# Mutating a minibinder against an SH3b domain-containing protein

The surface this binder covers on its target, an SH3b domain-containing protein, is made of a helix, neighbouring loops and a few strand residues. It mixes aromatic and aliphatic side chains with charges of both signs.

Target sequence: MPTLQDKYAELIAAASAGGTTNLQVRTQDNVLYIDGVVPTGETKDQLWNIYDKIDPDFRSADLVLNLDVSPAAPSTKFKVTTESSNLNIRKGPGTDQPIIGKAAHHSEVTLLSRYNSEWALIRSANNEEGYCSLKYLTAI

The starting minibinder, 63 residues long: RVIFDGAVVEQKDKNTLIVRHRGEIYEFTKGLHTIKESTLDLFPKSLKRYLLEFGIRFLIVPN

Computed backbone of the complex, before any changes:
Amino acid sequence: MPTLQDKYAELIAAASAGGTTNLQVRTQDNVLYIDGVVPTGETKDQLWNIYDKIDPDFRSADLVLNLDVSPAAPSTKFKVTTESSNLNIRKGPGTDQPIIGKAAHHSEVTLLSRYNSEWALIRSANNEEGYCSLKYLTAI
Amino acid sequence: RVIFDGAVVEQKDKNTLIVRHRGEIYEFTKGLHTIKESTLDLFPKSLKRYLLEFGIRFLIVPN
């Protein structure tokens, strides 16, 4: 007799193994609630991918997954480490988001927060705020 | 404001998102919403995740 905790067992196990703190799992009114604080945006992405595997396209109304990412390391300076080009600054996190500016090759930016494993909110040398790919940012 | 593959999402207040997608405007408040399968299938997965992360859930109904 599968319970919701049985259905989502892989997700719960992955959350625990991935270092989720304050992990709370409860069932109320046939809805599973999972709350916790994950160490990185990559961990959050991995857990959401497992959720998608169990319930493709998130079609069931039987899980609430509330994951916060631990506060990022203190705001630090990062260098744009593109090979030669300027780095796109986008309105949102994704290559499908409109480009709103550029961070110059080798310029210094301030990392404000991490959205996920691939994207972060930054402040450019020109005080513009927007999303950049973490692939091309190196801490200095 | 956040954009997801042709959808624009704006937060109206702490509990409510406004979604503009393919010429339609949706207002979703945290909690359970009935939605037609055909409408939900038009939403990109990244949008669905974003809405779910905000606290919006969907009960799919027949078209």
């Amino acid at each position: 007799m599968p319970t919701l905790q049985d259905k989502y067992a892989e997700l719960i196990a992955a959350a625990s193994a991935g270092g989720t703190t304050n992990l709370q799992v409860r069932t109320q009114d046939n809805v599973l609630y999972i709350d916790g604080v994950v160490p990185t945006g990559e961990t959050k992405d991995q857990l959401w991918n497992i959720y998608d595997k169990i319930d493709p396209d998130f079609r069931s109304a039987d899980l609430v997954l509330n994951l916060d990412v631990s506060p990022a390391a203190p705001s630090t300076k990062f260098k744009v480490t593109t090979e030669s080009s300027n780095l796109n600054i986008r309105k949102g996190p994704g290559t499908d988001q409109p480009i709103i500016g550029k961070a110059a090759h080798h310029s210094e930016v301030t990392l404000l927060s991490r959205y996920n494993s691939e994207w972060a909110l930054i402040r450019s040398a020109n005080n513009e705020e927007g999303y950049c790919s973490l692939k091309y940012l190196t801490a200095i | 404001r956040v954009i997801f593959d042709g959808a624009v999402v704006e937060q109206k207040d702490k509990n409510t998102l406004i979604v503009r997608h393919r010429g339609e405007i949706y207002e979703f408040t945290k909690g359970l919403h009935t939605i037609k399968e055909s409408t939900l299938d038009l939403f990109p997965k990244s949008l669905k995740r974003y809405l779910l992360e905000f606290g919006i859930r969907f009960l799919i109904v027949p078209n």

All structures and effects on binding here are a model's predictions, and none has been measured. Each variant is built on the best design so far and compared with it.

1. If E37R and L52F are made, binding to the target is likely to be much poorer. In the starting design, the binder's Glu37 forms a salt bridge with target Arg59, while its Leu52 nestles against target Trp48 and Phe58. The variant cannot be placed reliably. Charge repulsion and crowding by the larger ring are both plausible causes.

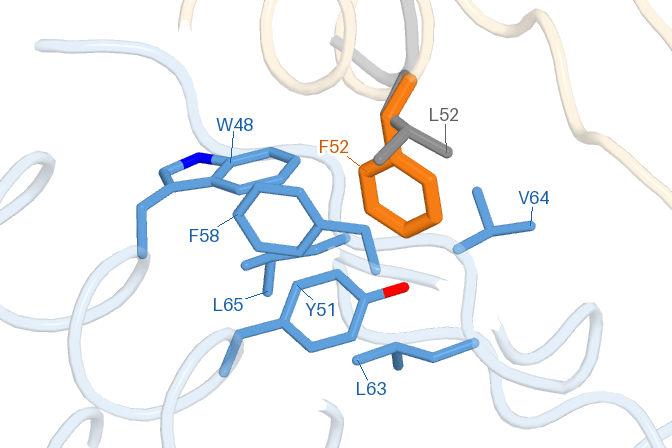
L52F laid onto the earlier pose near target Trp48, Tyr51 and Phe58, with the old side chain gray, the new one orange and target residues blue. These views use one predicted model apiece and draw its polar contacts as dashes; the description keeps to bonds found in a majority of the models.

2. For the R49D, R57L variant, predicted binding strength shrinks sharply. Binder Arg49 pairs with target Asp45 and lies against Trp48, while binder Arg57 hydrogen-bonds to the backbone of target Ala61 and touches Val64. No dependable pose emerges. Aspartate would put like charges together at Asp45, and a leucine side chain cannot donate a hydrogen bond.

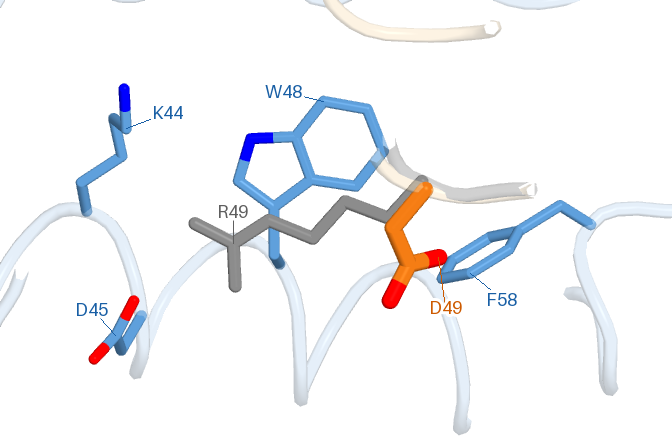
R49D laid onto the earlier pose, with target Lys44, Asp45, Trp48 and Phe58.

3. The K48H, R57F variant is predicted to be a weaker binder than the best design so far. Binder Lys48 only grazes target Asp57 and Phe58, so the more obvious suspect is the loss of Arg57, whose bond to the target backbone phenylalanine cannot make. The pose is uncertain, though, and either mutation could be responsible.

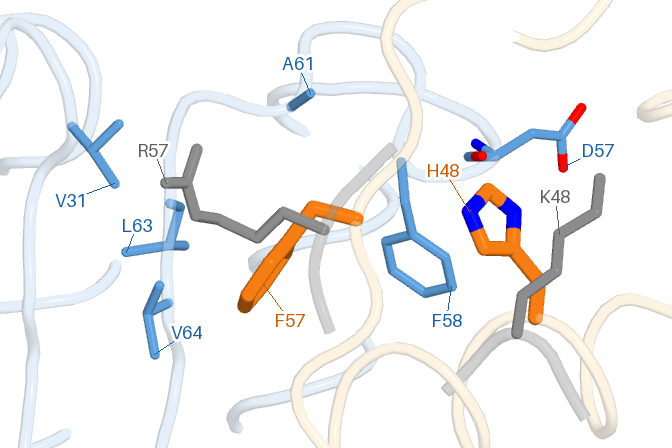
R57F and K48H, with target Val31, Asp57, Phe58, Ala61 and Val64.

4. With K45H and F58E, binding drops, per the model. Binder Lys45 bridges to target Asp52 and Asp57 and rests on target Phe58. The binder's own Phe58 just brushes target Arg59 and Ala61. The model finds no convincing placement for the variant. Histidine, shorter and mostly neutral, probably serves the acidic pair poorly, although F58E may contribute.

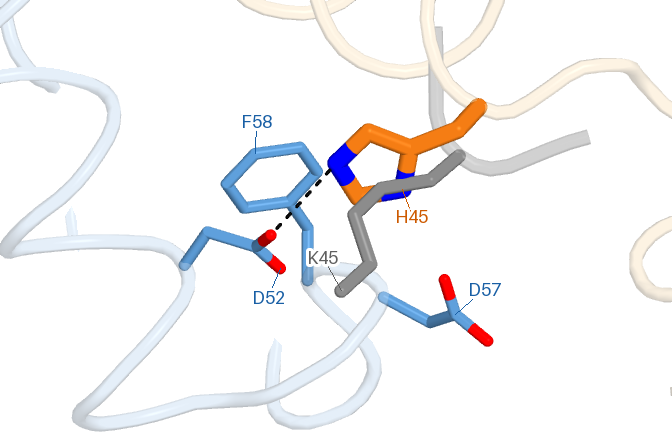
K45H, with target Asp52, Asp57 and Phe58.

5. The modelled grip of the R49E, E53Q variant loosens greatly. On the target helix, Asp45 pairs with binder Arg49 and Lys44 with binder Glu53, which also hydrogen-bonds to and lies against target Trp48. These mutations reverse one binder charge and erase the other. Losing that complementary pattern may be why the binder finds no settled position.

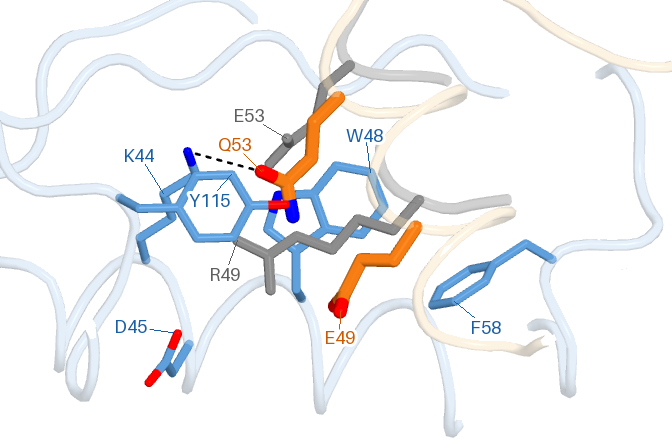
E53Q and R49E, with target Lys44, Asp45 and Trp48.

6. After F4A and E53D, the binder likely binds as before. Its Phe4 only skims target Asp96 and Gln97, and alanine makes no lasting contact. Binder Asp53 gives up the hydrogen bond to target Trp48 but still touches the ring and pairs with Lys44, suggesting that a shorter acid can serve. The pose shifts: binder Ile3 leaves target Gln97 and Pro98, while binder Lys48 and Arg49 reach the backbone of target Asp57 and target Phe58, respectively. The variant is not kept.

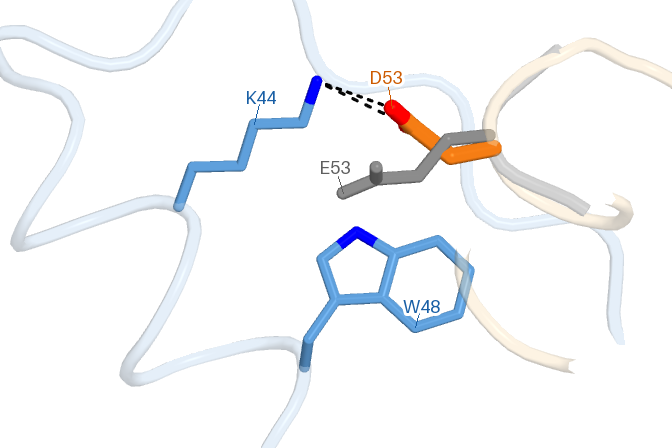
E53D, with the old binder laid onto the new pose beside target Lys44 and Trp48.

7. If R49G and R57T are made, binding is likely to be far poorer. Glycine has no side chain to offer target Asp45 or Trp48, and threonine is probably too short to reach the backbone of target Ala61. Again the pose is unreliable. The result suggests that at least one of these binder arginines matters, even when no charge is reversed.

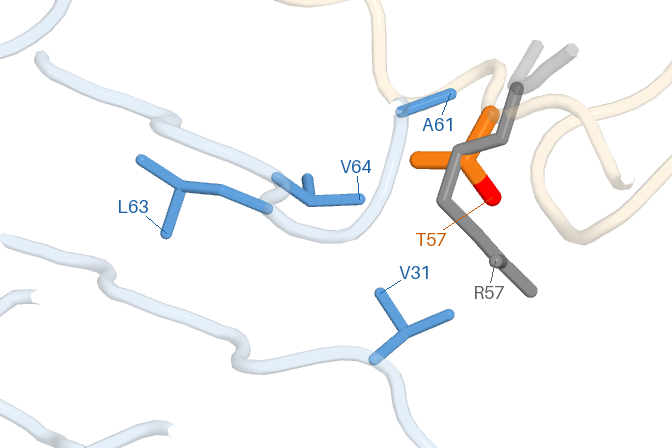
R57T, with target Val31, Ala61, Leu63 and Val64.

8. For the D41E, I56V variant, predicted binding strength persists. Binder Asp41 has a salt bridge with target Arg59 that the longer glutamate does not maintain, and neither residue at binder position 56 holds a contact. That bridge appears dispensable, perhaps because binder Glu37 also pairs with Arg59. The starting design stays in place.

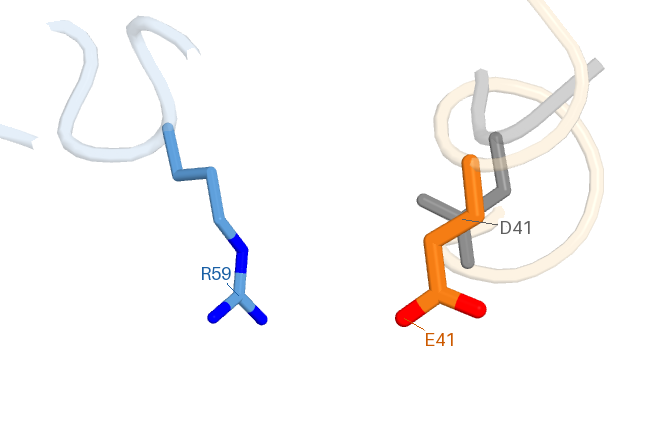
D41E, with target Arg59.

9. The F4Y, L32V variant is predicted to bind about as well as the best design so far. Faint contacts disappear, from binder Phe4 to target Asp96 and Gln97 and from binder Leu32 to target Ala61. Binder Ile3 also lets go of target Gln97 and Pro98, so this edge of the interface seems to contribute little. Neither mutation is kept.

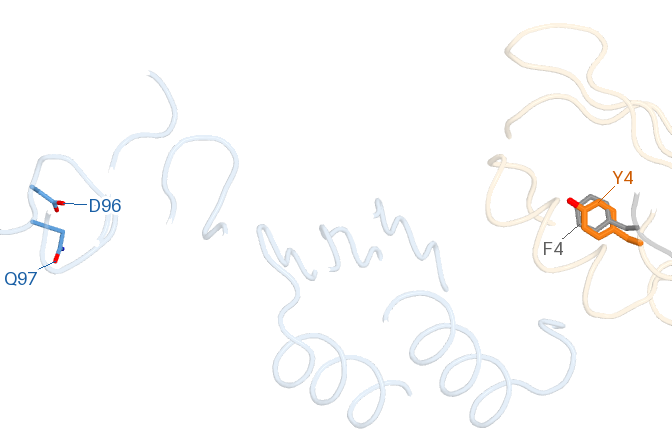
F4Y, with target Asp96 and Gln97.

10. With A7M and H33A, binding rises, per the model. Neither binder position has a stable contact with the target before or after. Elsewhere, binder Lys48 gains a salt bridge with target Asp57 and binder Leu52 meets target Tyr51, while binder Lys45 slips off target Phe58. The effect may be indirect, through how the binder sits, and cannot be assigned to either mutation. Both are carried forward in the new best design so far.

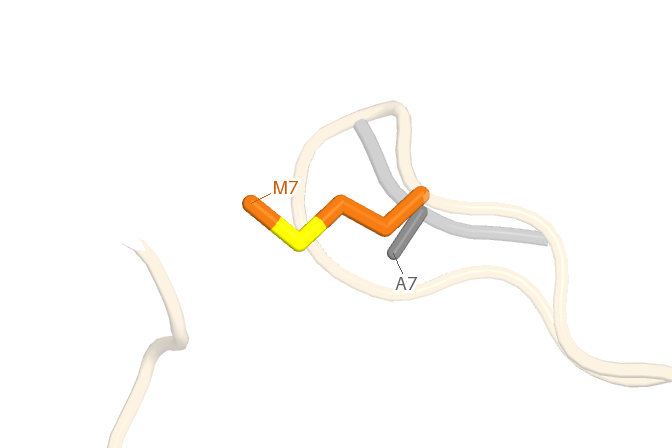
A7M, with the old binder laid onto the new pose and no target residue near enough to draw.

11. The computed grip of the F58E, I60Q variant loosens considerably. Binder Ile60 lies against target Arg59, which glutamine hardly reaches. Binder Glu58 leans on that arginine more than phenylalanine did, but forms no salt bridge. The newly gained contacts with target Asp57 and Tyr51 also vanish. Hydrophobic residues on this binder strand may help to seat the rest of the interface.

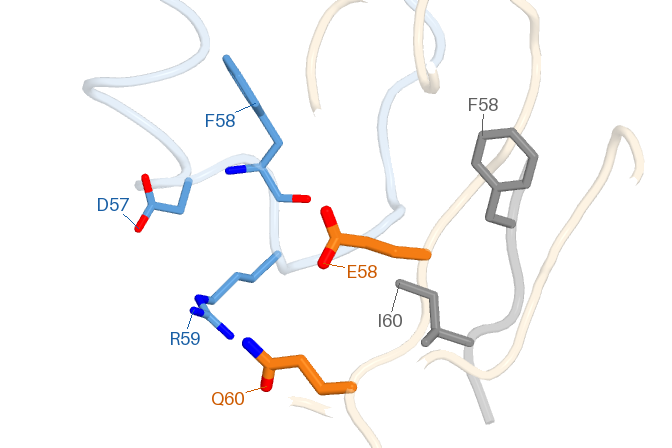
F58E and I60Q, with target Asp57, Phe58 and Arg59.

12. After E53Y and F58Q, the binder likely binds much more loosely. Tyrosine removes the charge that binder Glu53 presents to target Lys44 and adds bulk beside Trp48. Glutamine replaces binder Phe58, which lightly touches target Phe58, Arg59 and Ala61, with a polar group. Either could be costly, and no trustworthy pose is available to tell.

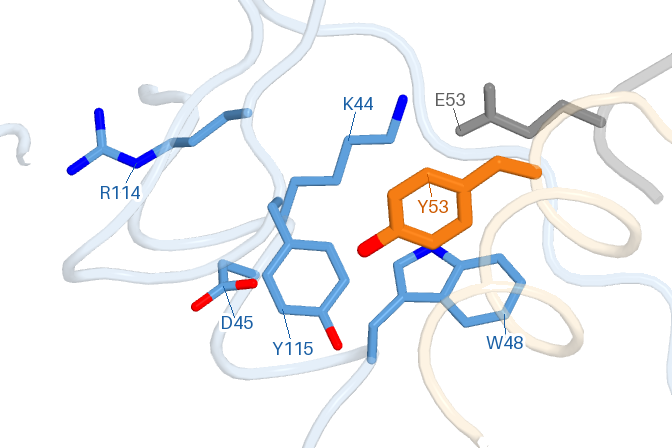
E53Y, with target Lys44, Asp45 and Trp48.

13. If V8E and E37Y are made, binding is likely to be poorer. Binder position 8 stays clear of the target, while Tyr37 loses the salt bridge that glutamate made with target Arg59 and gains nothing. That loss is the simplest explanation, though glutamate could also unsettle the binder strand at position 8.

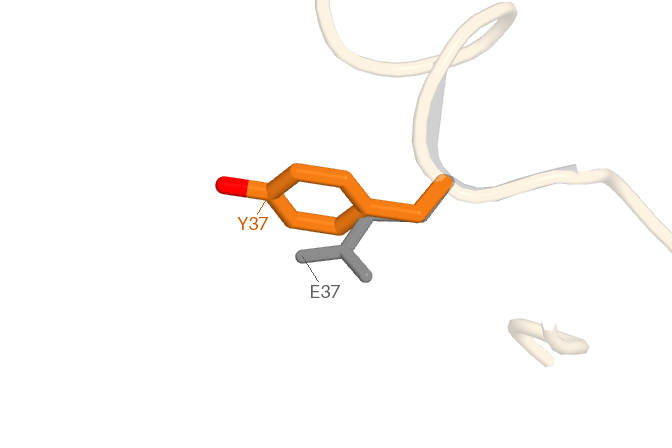
E37Y, with the old binder laid onto the new pose and no target residue within drawing range.

14. For the V2E, I60D variant, predicted binding strength shrinks. Binder Glu2 makes glancing contacts around target Lys91 and Tyr131, where valine had none. Binder Asp60 trades isoleucine's packing on target Arg59 for a salt bridge, and binder Leu40 and Lys48 approach that arginine, the latter with a like charge. A new salt bridge need not be a net gain, perhaps because it costs hydrophobic contact.

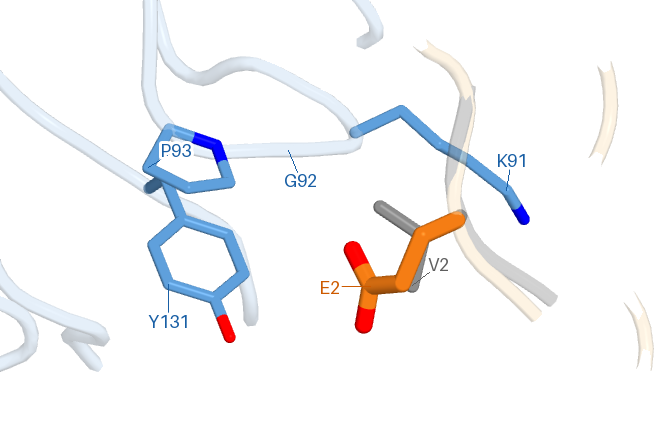
V2E, with the old binder laid onto the new pose near target Lys91, Gly92, Pro93 and Tyr131.

15. The E37K, S46Y variant is expected to be a weaker binder than the best design so far. Lysine abolishes binder Glu37's salt bridge with target Arg59, and binder position 46 has no consistent contact as serine or tyrosine. Arginine, tyrosine and lysine at position 37 have all come with predicted losses, which points to a preference for an acid, though none was tested alone.

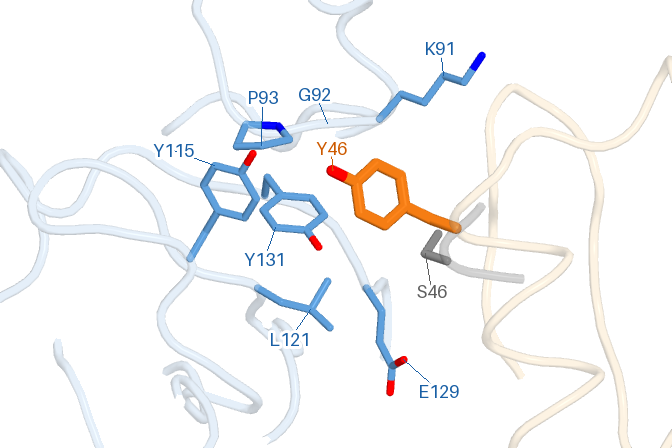
S46Y, with target Lys91, Pro93, Tyr115 and Tyr131.

16. With R22K and L40Y, binding rises sharply, per the model. Binder position 22 remains out of contact. Binder Leu40 had no firm contact either, but Tyr40 hydrogen-bonds to the backbone of target Asp57 and Phe58. Binder Lys45 returns to target Phe58, although binder Asp41 now sits near the like-charged target Asp57. Tyrosine's reach and hydroxyl offer a plausible explanation, but R22K may share the credit. Both are kept.

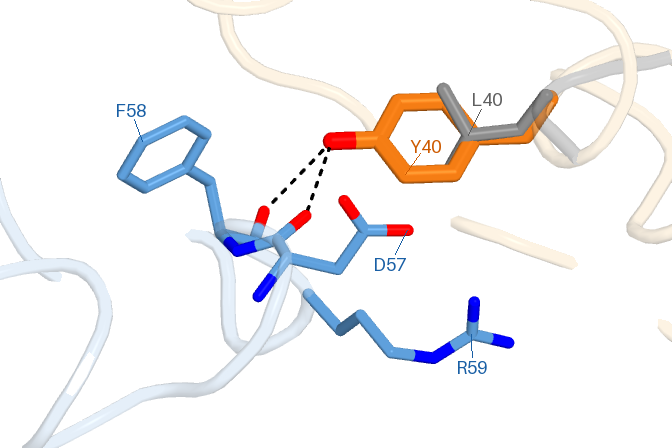
L40Y, with the old binder laid onto the new pose beside target Asp57, Phe58 and Arg59.

The best design overall is variant 16, carrying A7M, R22K, H33A and L40Y. It is predicted to bind far better than the starting design, and the model is confident in its interface.

Final sequence: RVIFDGMVVEQKDKNTLIVRHKGEIYEFTKGLATIKESTYDLFPKSLKRYLLEFGIRFLIVPN

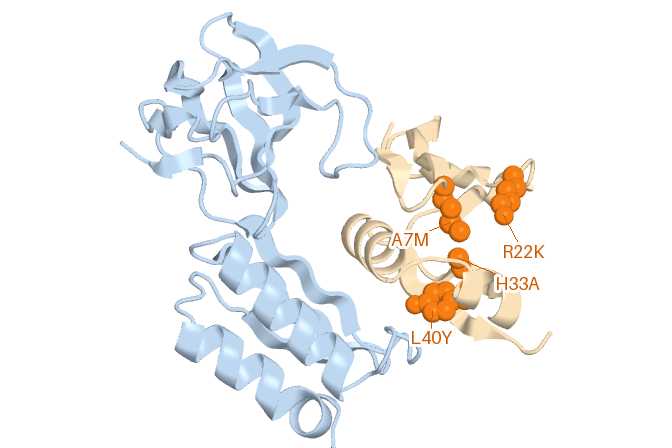
The final complex, with the target pale blue, the binder pale orange and side chains that differ from the start as orange spheres.

What does this target want? Since mutations came in pairs, single-position preferences are inferences. The predictions favor a binder helix that sets Leu52 against the target's aromatic Trp48, Tyr51 and Phe58, surrounded by matched charges: lysines at binder positions 45 and 48 for the target's Asp52 and Asp57 patch, arginine at 49 for target Asp45, and glutamate or aspartate at 53 for target Lys44.

Along the target loop from Asp57 to Ala61, they favor an acid at binder position 37 for target Arg59, tyrosine at 40 and arginine at 57 to hydrogen-bond with the target backbone, and hydrophobic residues at 58 and 60. Binder positions 4, 32, 41 and 56 look more tolerant. The predictions argue against reversing or removing the matched charges, and against making the binder's Phe58 or Ile60 polar, even for the sake of a salt bridge.